The target is CST complex subunit TEN1, from Thoracicalcarea.

Target sequence: MNDSAAHVRTSLEELSCVVTTAGWPSLRLRALGWLRGYQVATNSGYLESVGEPLGPHTVPVDLRLVDSPPANKLVEVFGELQIVDGRPCILAKFFSEADGVDATLYHRATQKLADRYPQIQR

Starting binder sequence: DEEEEEEEKMVAALEIVDKSIDEVFEVADSKDDKEEKLKEVLDSMEEKLKKIGVPSYFYKFLKIVIDAIMYVLDEENQ

Here is the predicted structure of the unmutated complex.
Amino acid sequence: MNDSAAHVRTSLEELSCVVTTAGWPSLRLRALGWLRGYQVATNSGYLESVGEPLGPHTVPVDLRLVDSPPANKLVEVFGELQIVDGRPCILAKFFSEADGVDATLYHRATQKLADRYPQIQR
Amino acid sequence: DEEEEEEEKMVAALEIVDKSIDEVFEVADSKDDKEEKLKEVLDSMEEKLKKIGVPSYFYKFLKIVIDAIMYVLDEENQ
């Protein structure tokens, strides 16, 4: 019903290895991480993974669409996957602050949901 | 036990939140009555979350959906 419009949960481990958008059914994604490295002059930063088993991983974030990004906070980004110079980048649409979220519980719960509702071909 | 119960409540709550966010973006394609439809999504989600009983995360989950709504409404003004 709403599969084509969904922002698919993606781990930063998985994103950090992406070199092409081929095979992705949708470029809309969401991910949990620390927003760090905010540079106002370039409207850029990166997400750093939290609570992922093989972490930490980082993925660049393009912030040109976001006013007052929540720098140095734990967030969930909603955005679109881009490949820039052969490396993954998230074009952020908005952030939701996730302060106080138990990342281990979050990842276990989201994995159970992914097992119930597989939405990405990998 | 208590840890397993908390995890199952989190799963149920996230499922509701995820479906609500999907509805917000589906409404974004509507030409008419966007604000009314978005209010209905938020009200329905809030009611369902109250039934699950995740008080420590309730406002965080509500805020996620509100942020999505605000994004959709702001995009309309572009």

Every structure and every effect on binding described here comes from computation, with no laboratory test behind it.

True or false: changing the binder's E to I at position 23 and F to W at position 25 weakens its hold on the target? False; predicted binding is roughly equal. Position 23 makes no lasting contact either way. F25 rests against the target's H7 and F94, while the larger W25 keeps H7 and trades F94 for A6, apparently an even exchange. The starting design remains the parent, the best so far and the base for the next round.

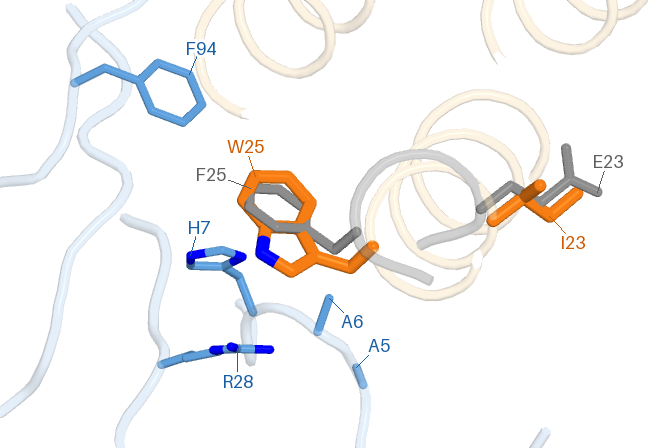
F to W at 25 and E to I at 23 near the target's A6, H7 and F94, with old side chains gray, new ones orange and target residues blue. Each close-up shows one of several predicted models, with close polar atoms joined by dashes; the text follows the consensus of the predictions, so the two can differ.

Does the binder hold on more tightly with L to F at position 14 and K to R at position 63? Yes, the prediction is a tighter grip. L14 only grazes the target, whereas F14 settles against its R9, Y106, A109 and T110, plausibly filling space that leucine leaves open. Position 63 just brushes the target's S96 before and after, so the ring is the likelier cause, though it is not tested alone. The binder's F25 slips off the target's F94. Both changes enter the parent.

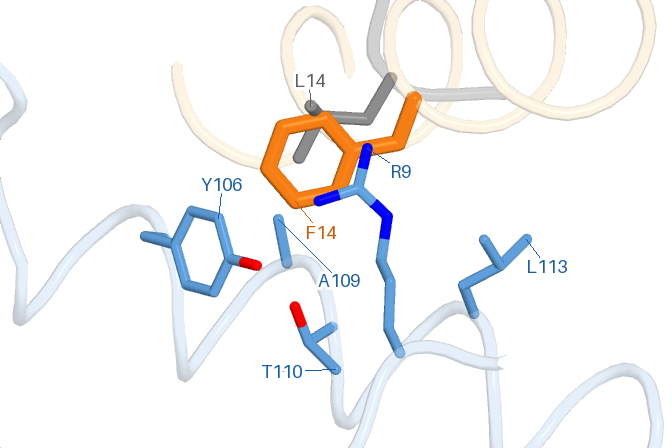
L to F at 14, with the target's R9, Y106, A109, T110 and L113.

Is a variant with E to K at position 6 and D to N at position 18 worth making for tighter binding? No, it is predicted to bind worse. The binder's D18 forms salt bridges with the target's R9 and R30. Neutral N18 keeps hydrogen bonds to both but gives up the charge attraction, which may explain the loss. K6 leans on the target's L105 more than E6 does, yet the pair falls short and the parent stays.

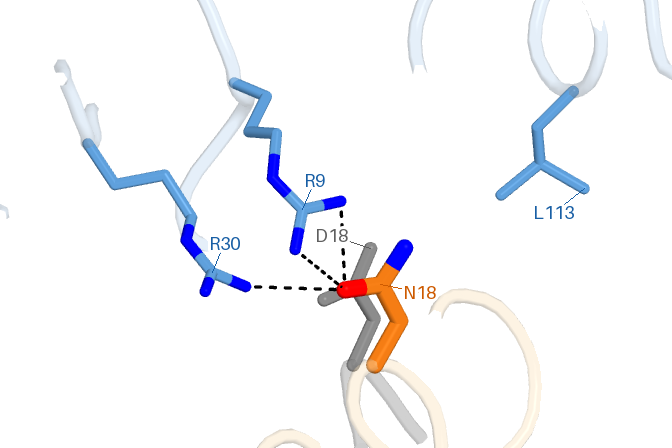
D to N at 18, with the target's R9, R30 and L113.

Is binding lower or higher after V to K at position 11 and D to Y at position 22? Far lower, by prediction, and the binder can no longer be placed reliably. In the parent, V11 nestles among the target's A109, K112 and L113, and D22 touches its A6. A long, positive lysine seems ill suited to a greasy spot beside another lysine, though the bulky tyrosine may share the blame. Neither change is kept.

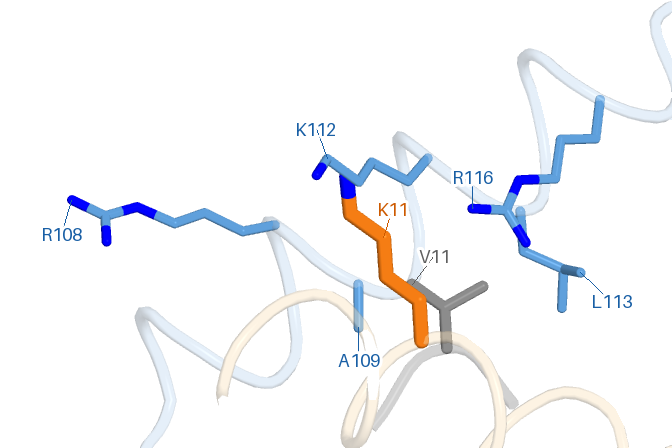
V to K at 11, overlaid on the parent's pose, with the target's A109, K112 and L113.

Would E to H at position 15 with K to F at position 60 make binding weaker or stronger? Stronger, the model predicts. H15 still lies against the target's L113 and Y117, though it loses the glutamate's hydrogen bond to Y117. K60 hydrogen bonds to the backbone of the target's D99 and touches G100 and V101; F60 instead presses on A98, V101 and Y106, a largely hydrophobic patch that should suit a ring. The binder's Y57 also gains contact with the target's L105, while its E7 no longer rests against K112. Added nonpolar contact may outweigh the lost hydrogen bonds, and the changes go forward together.

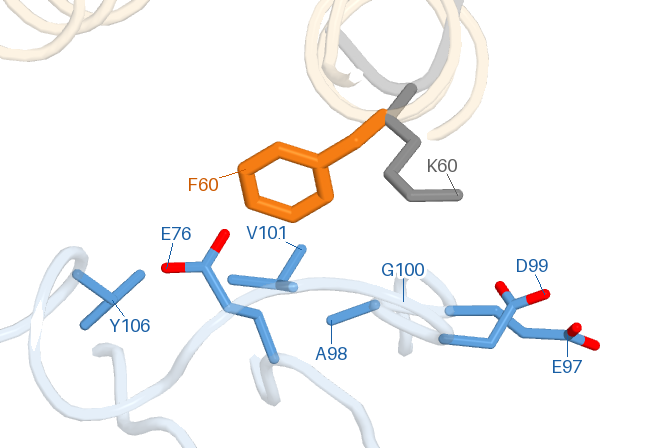
K to F at 60, with the target's A98, D99, G100, V101 and Y106.

How would you call M to Q at position 10 with V to A at position 11: gain, loss or neutral? A large predicted loss, with no trustworthy model of the complex. The parent's M10 covers the target's L105, next to where V11 meets A109, K112 and L113. Making one side chain polar and shrinking the other probably strips hydrophobic contact from this target helix. The parent is unchanged.

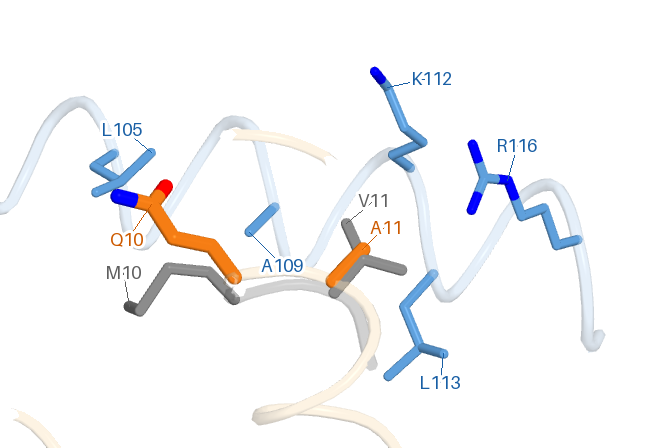
V to A at 11 and M to Q at 10, overlaid on the parent's pose, with the target's L105, A109, K112 and L113.

True or false: E to Q at position 7 with Y to T at position 57 binds less tightly than the parent? True, and by a wide predicted margin, leaving the binder's placement uncertain. E7 touches the target's L105 and pairs with its positive R108 and K112. Y57, in a binder loop, lies on the target's V101 and L105 and hydrogen bonds to the backbone of D102. Glutamine lacks the charge and threonine the reach, so either could be responsible. Both are dropped.

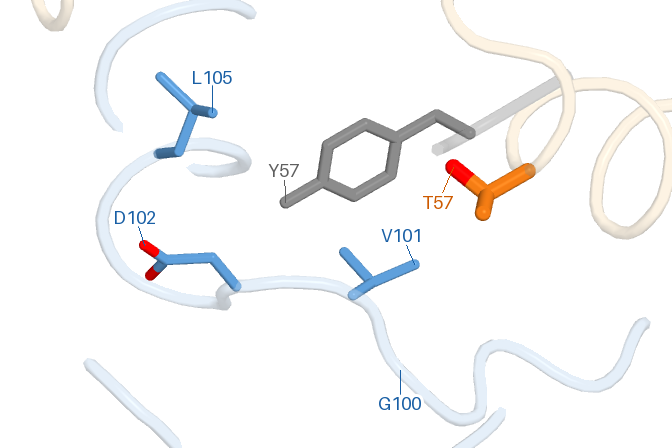
Y to T at 57, overlaid on the parent's pose, with the target's V101, D102 and L105.

Does the grip tighten with E to N at position 8 and D to E at position 18? No, it is predicted to loosen greatly, and no dependable pose emerges. The binder's E8 forms salt bridges with the target's K112 and R116, which asparagine cannot do. E18 keeps the charge that D18 offers to the target's R9 and R30, but its extra length may misplace it. The two effects cannot be separated, and the parent stands.

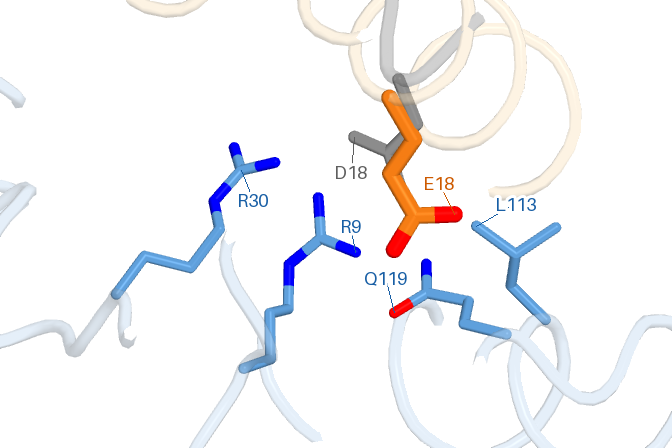
D to E at 18, overlaid on the parent's pose, with the target's R9, R30 and L113.

Would it pay to synthesize the variant with D to E at position 29 and V to L at position 54? Likely yes, since predicted binding improves. Position 29 is in the binder's first helix and position 54 in a loop, and neither touches the target consistently, before or after. The contacts do not explain this gain. The variant becomes the parent.

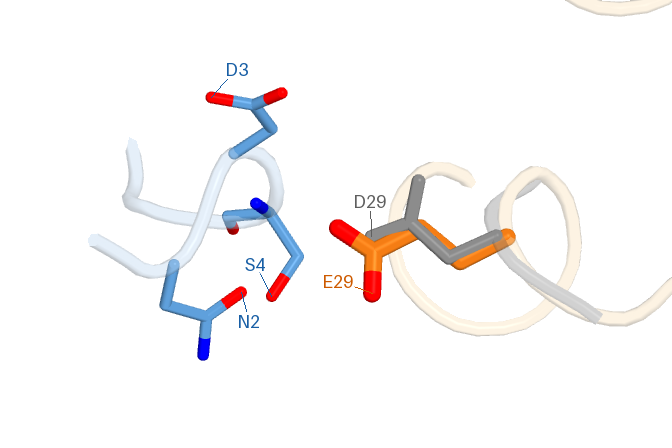
D to E at 29, with the target's N2, D3 and S4.

Does binding go down or up after E to R at position 6 and I to T at position 64? Neither; the prediction is essentially the same. R6 rests on the target's L105 as E6 does. T64 keeps the isoleucine's contact with the target's F78 and adds a hydrogen bond to S96. The binder's M10, F14 and F60 pick up the target's A109, R9 and E76 respectively, but its E7 loses the salt bridge to R108. The new contacts bring no net benefit, so the parent is retained.

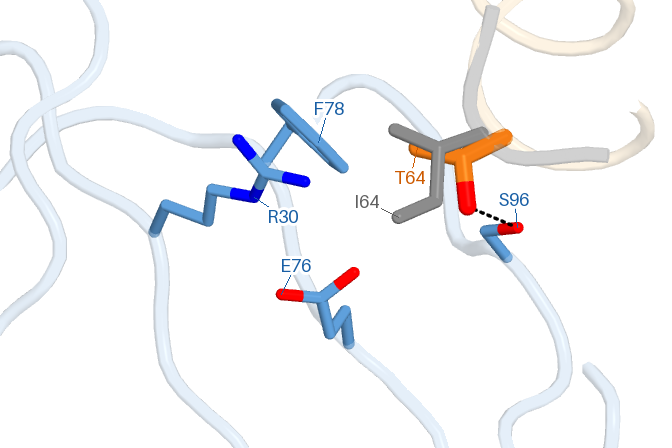
I to T at 64, with the target's F78 and S96.

Weaker or stronger: what do M to Q at position 10 and E to L at position 75 do to binding? It is predicted to be much weaker. Q10 still reaches the target's L105, and position 75 stays clear of the target, but the binder's E6 comes away from L105 and its R63 from E97. Glutamine at 10 has now appeared in two heavy losses with different partners, suggesting that L105 prefers a nonpolar neighbor. This pair is discarded.

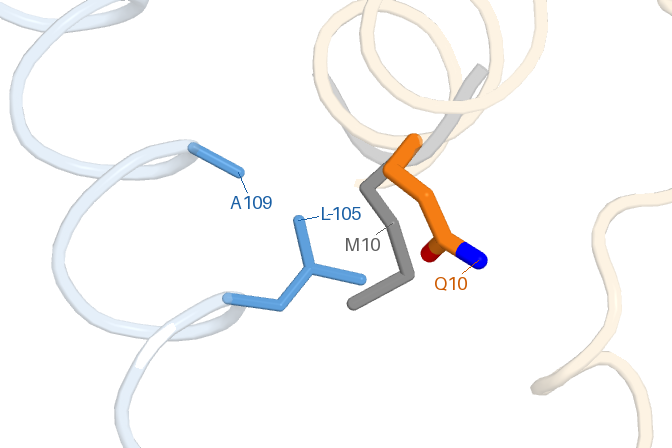
M to Q at 10, with the target's L105 and A109.

Are L to F at position 38 and Y to E at position 59 a gain, a loss or neutral? Neutral, as computed. These positions, in the binder's second and third helices, have no regular target partner in either form. The binder's F14 loses touch with the target's A109 at no evident cost, and the parent carries on.

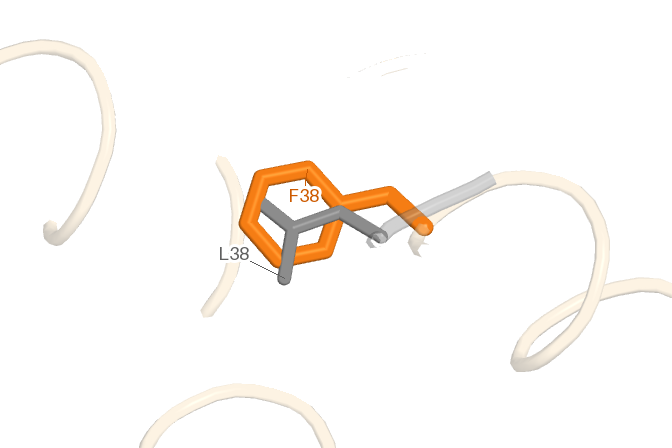
L to F at 38, with no target residue near enough to draw.

True or false: D to E at position 22 with I to T at position 64 loosens the complex? False; modelled binding is about level. Position 22 only skims the target's A6 with either acid. T64 again touches the target's F78 and hydrogen bonds to S96, with the same added contacts for the binder's M10, F14 and F60. Perhaps the polar bond merely makes up for a smaller hydrophobic surface. Neither change is adopted.

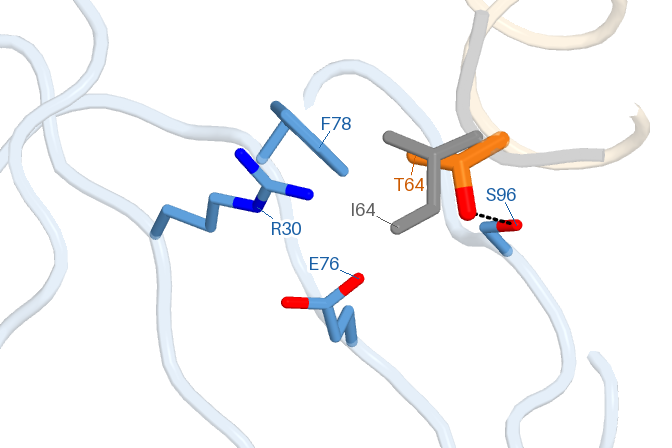
I to T at 64, with the target's R30, E76, F78 and S96.

Does the binder cling more tightly with L to F at position 38 and E to K at position 47? Seemingly not; its predicted grip stays similar. Both positions are in the second helix, without stable contact with the target. The binder's F14 again parts from the target's A109, hinting that F38 shifts the interface indirectly. The parent stays.

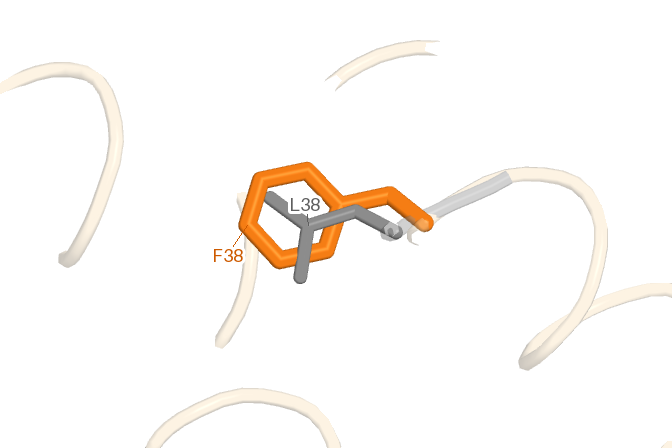
L to F at 38, shown without target residues because none lies close.

If the goal is tighter binding, is D to F at position 18 with F to M at position 60 worth making? No, it is expected to bind far worse. F18 spreads over the target's R30, E76, F78 and L113 but forfeits the salt bridges to R9 and R30. M60 only brushes the target's E97, A98 and V101, and leaves Y106. The binder's Y57 loses its hydrogen bond to the target's D102 backbone, and R63 its contact with E97. New contacts from the binder's D22 to the target's A6, and a salt bridge from E29 to R28, evidently do not compensate. Both changes are set aside.

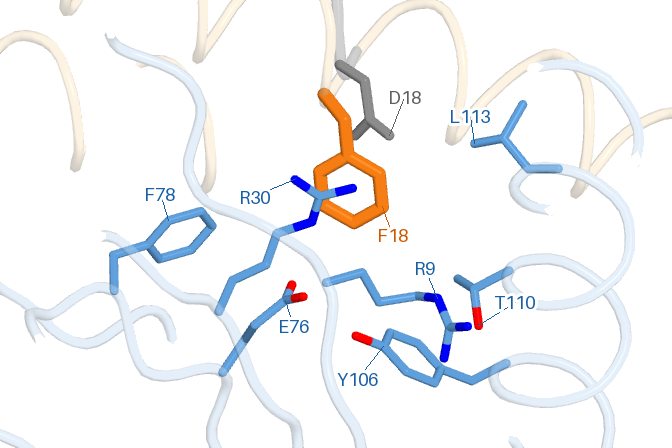
D to F at 18, with the target's R9, R30, E76, F78 and L113.

Is binding lower or higher after Y to F at position 57 and F to Y at position 60? Lower, according to the prediction. Without its hydroxyl, F57 still touches the target's V101 and D102 but loses the backbone hydrogen bond and the contact with L105. Y60 gains a hydrogen bond to the target's E76 and keeps A98 and V101, but leaves Y106. The hydroxyl seems better placed at 57 than at 60, and the parent is kept.

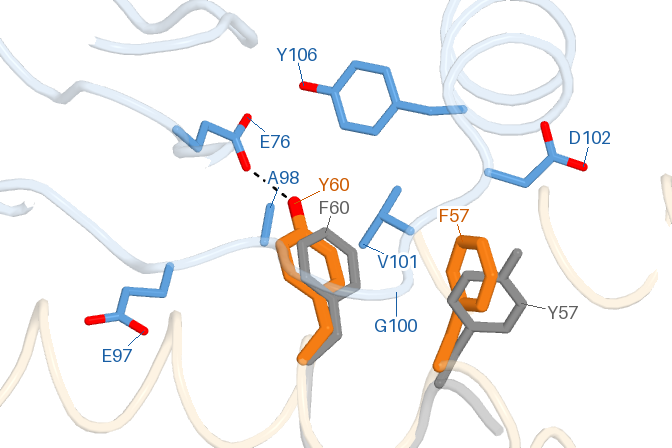
F to Y at 60 and Y to F at 57, with the target's E76, A98, V101, D102 and Y106.

The best design overall is therefore the parent from round nine, carrying F14, H15, E29, L54, F60 and R63. It is predicted to bind far better than the start, with a confidently modelled interface.

Final binder sequence: DEEEEEEEKMVAAFHIVDKSIDEVFEVAESKDDKEEKLKEVLDSMEEKLKKIGLPSYFYFFLRIVIDAIMYVLDEENQ

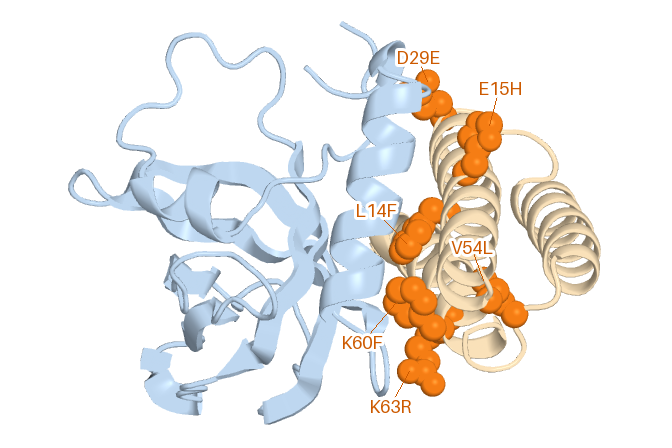
The final complex, with the target pale blue, the binder pale orange and the changed side chains as orange spheres.

What does this target want from a binder? With the caution that changes came in pairs, the predictions favor nonpolar M10 and V11 and aromatic F14 along the target helix from L105 to L113, with H15 against Y117. They favor acids at binder positions 7 and 8 facing the target's R108, K112 and R116, and specifically aspartate at 18 facing R9 and R30. Around the target's V101, they favor tyrosine at binder position 57, for its ring and hydrogen bond, and phenylalanine at 60.

The binder's I21, F25, I64, A68 and Y71 cover the surface around the target's F78 and F94, and its D67 hydrogen bonds to S96; of these, only 25 and 64 are varied, and they appear to tolerate tryptophan and threonine. The predictions argue against neutralizing the acids at 7, 8 and 18, putting glutamine at 10, shrinking or charging 11, or removing the rings at 57 and 60.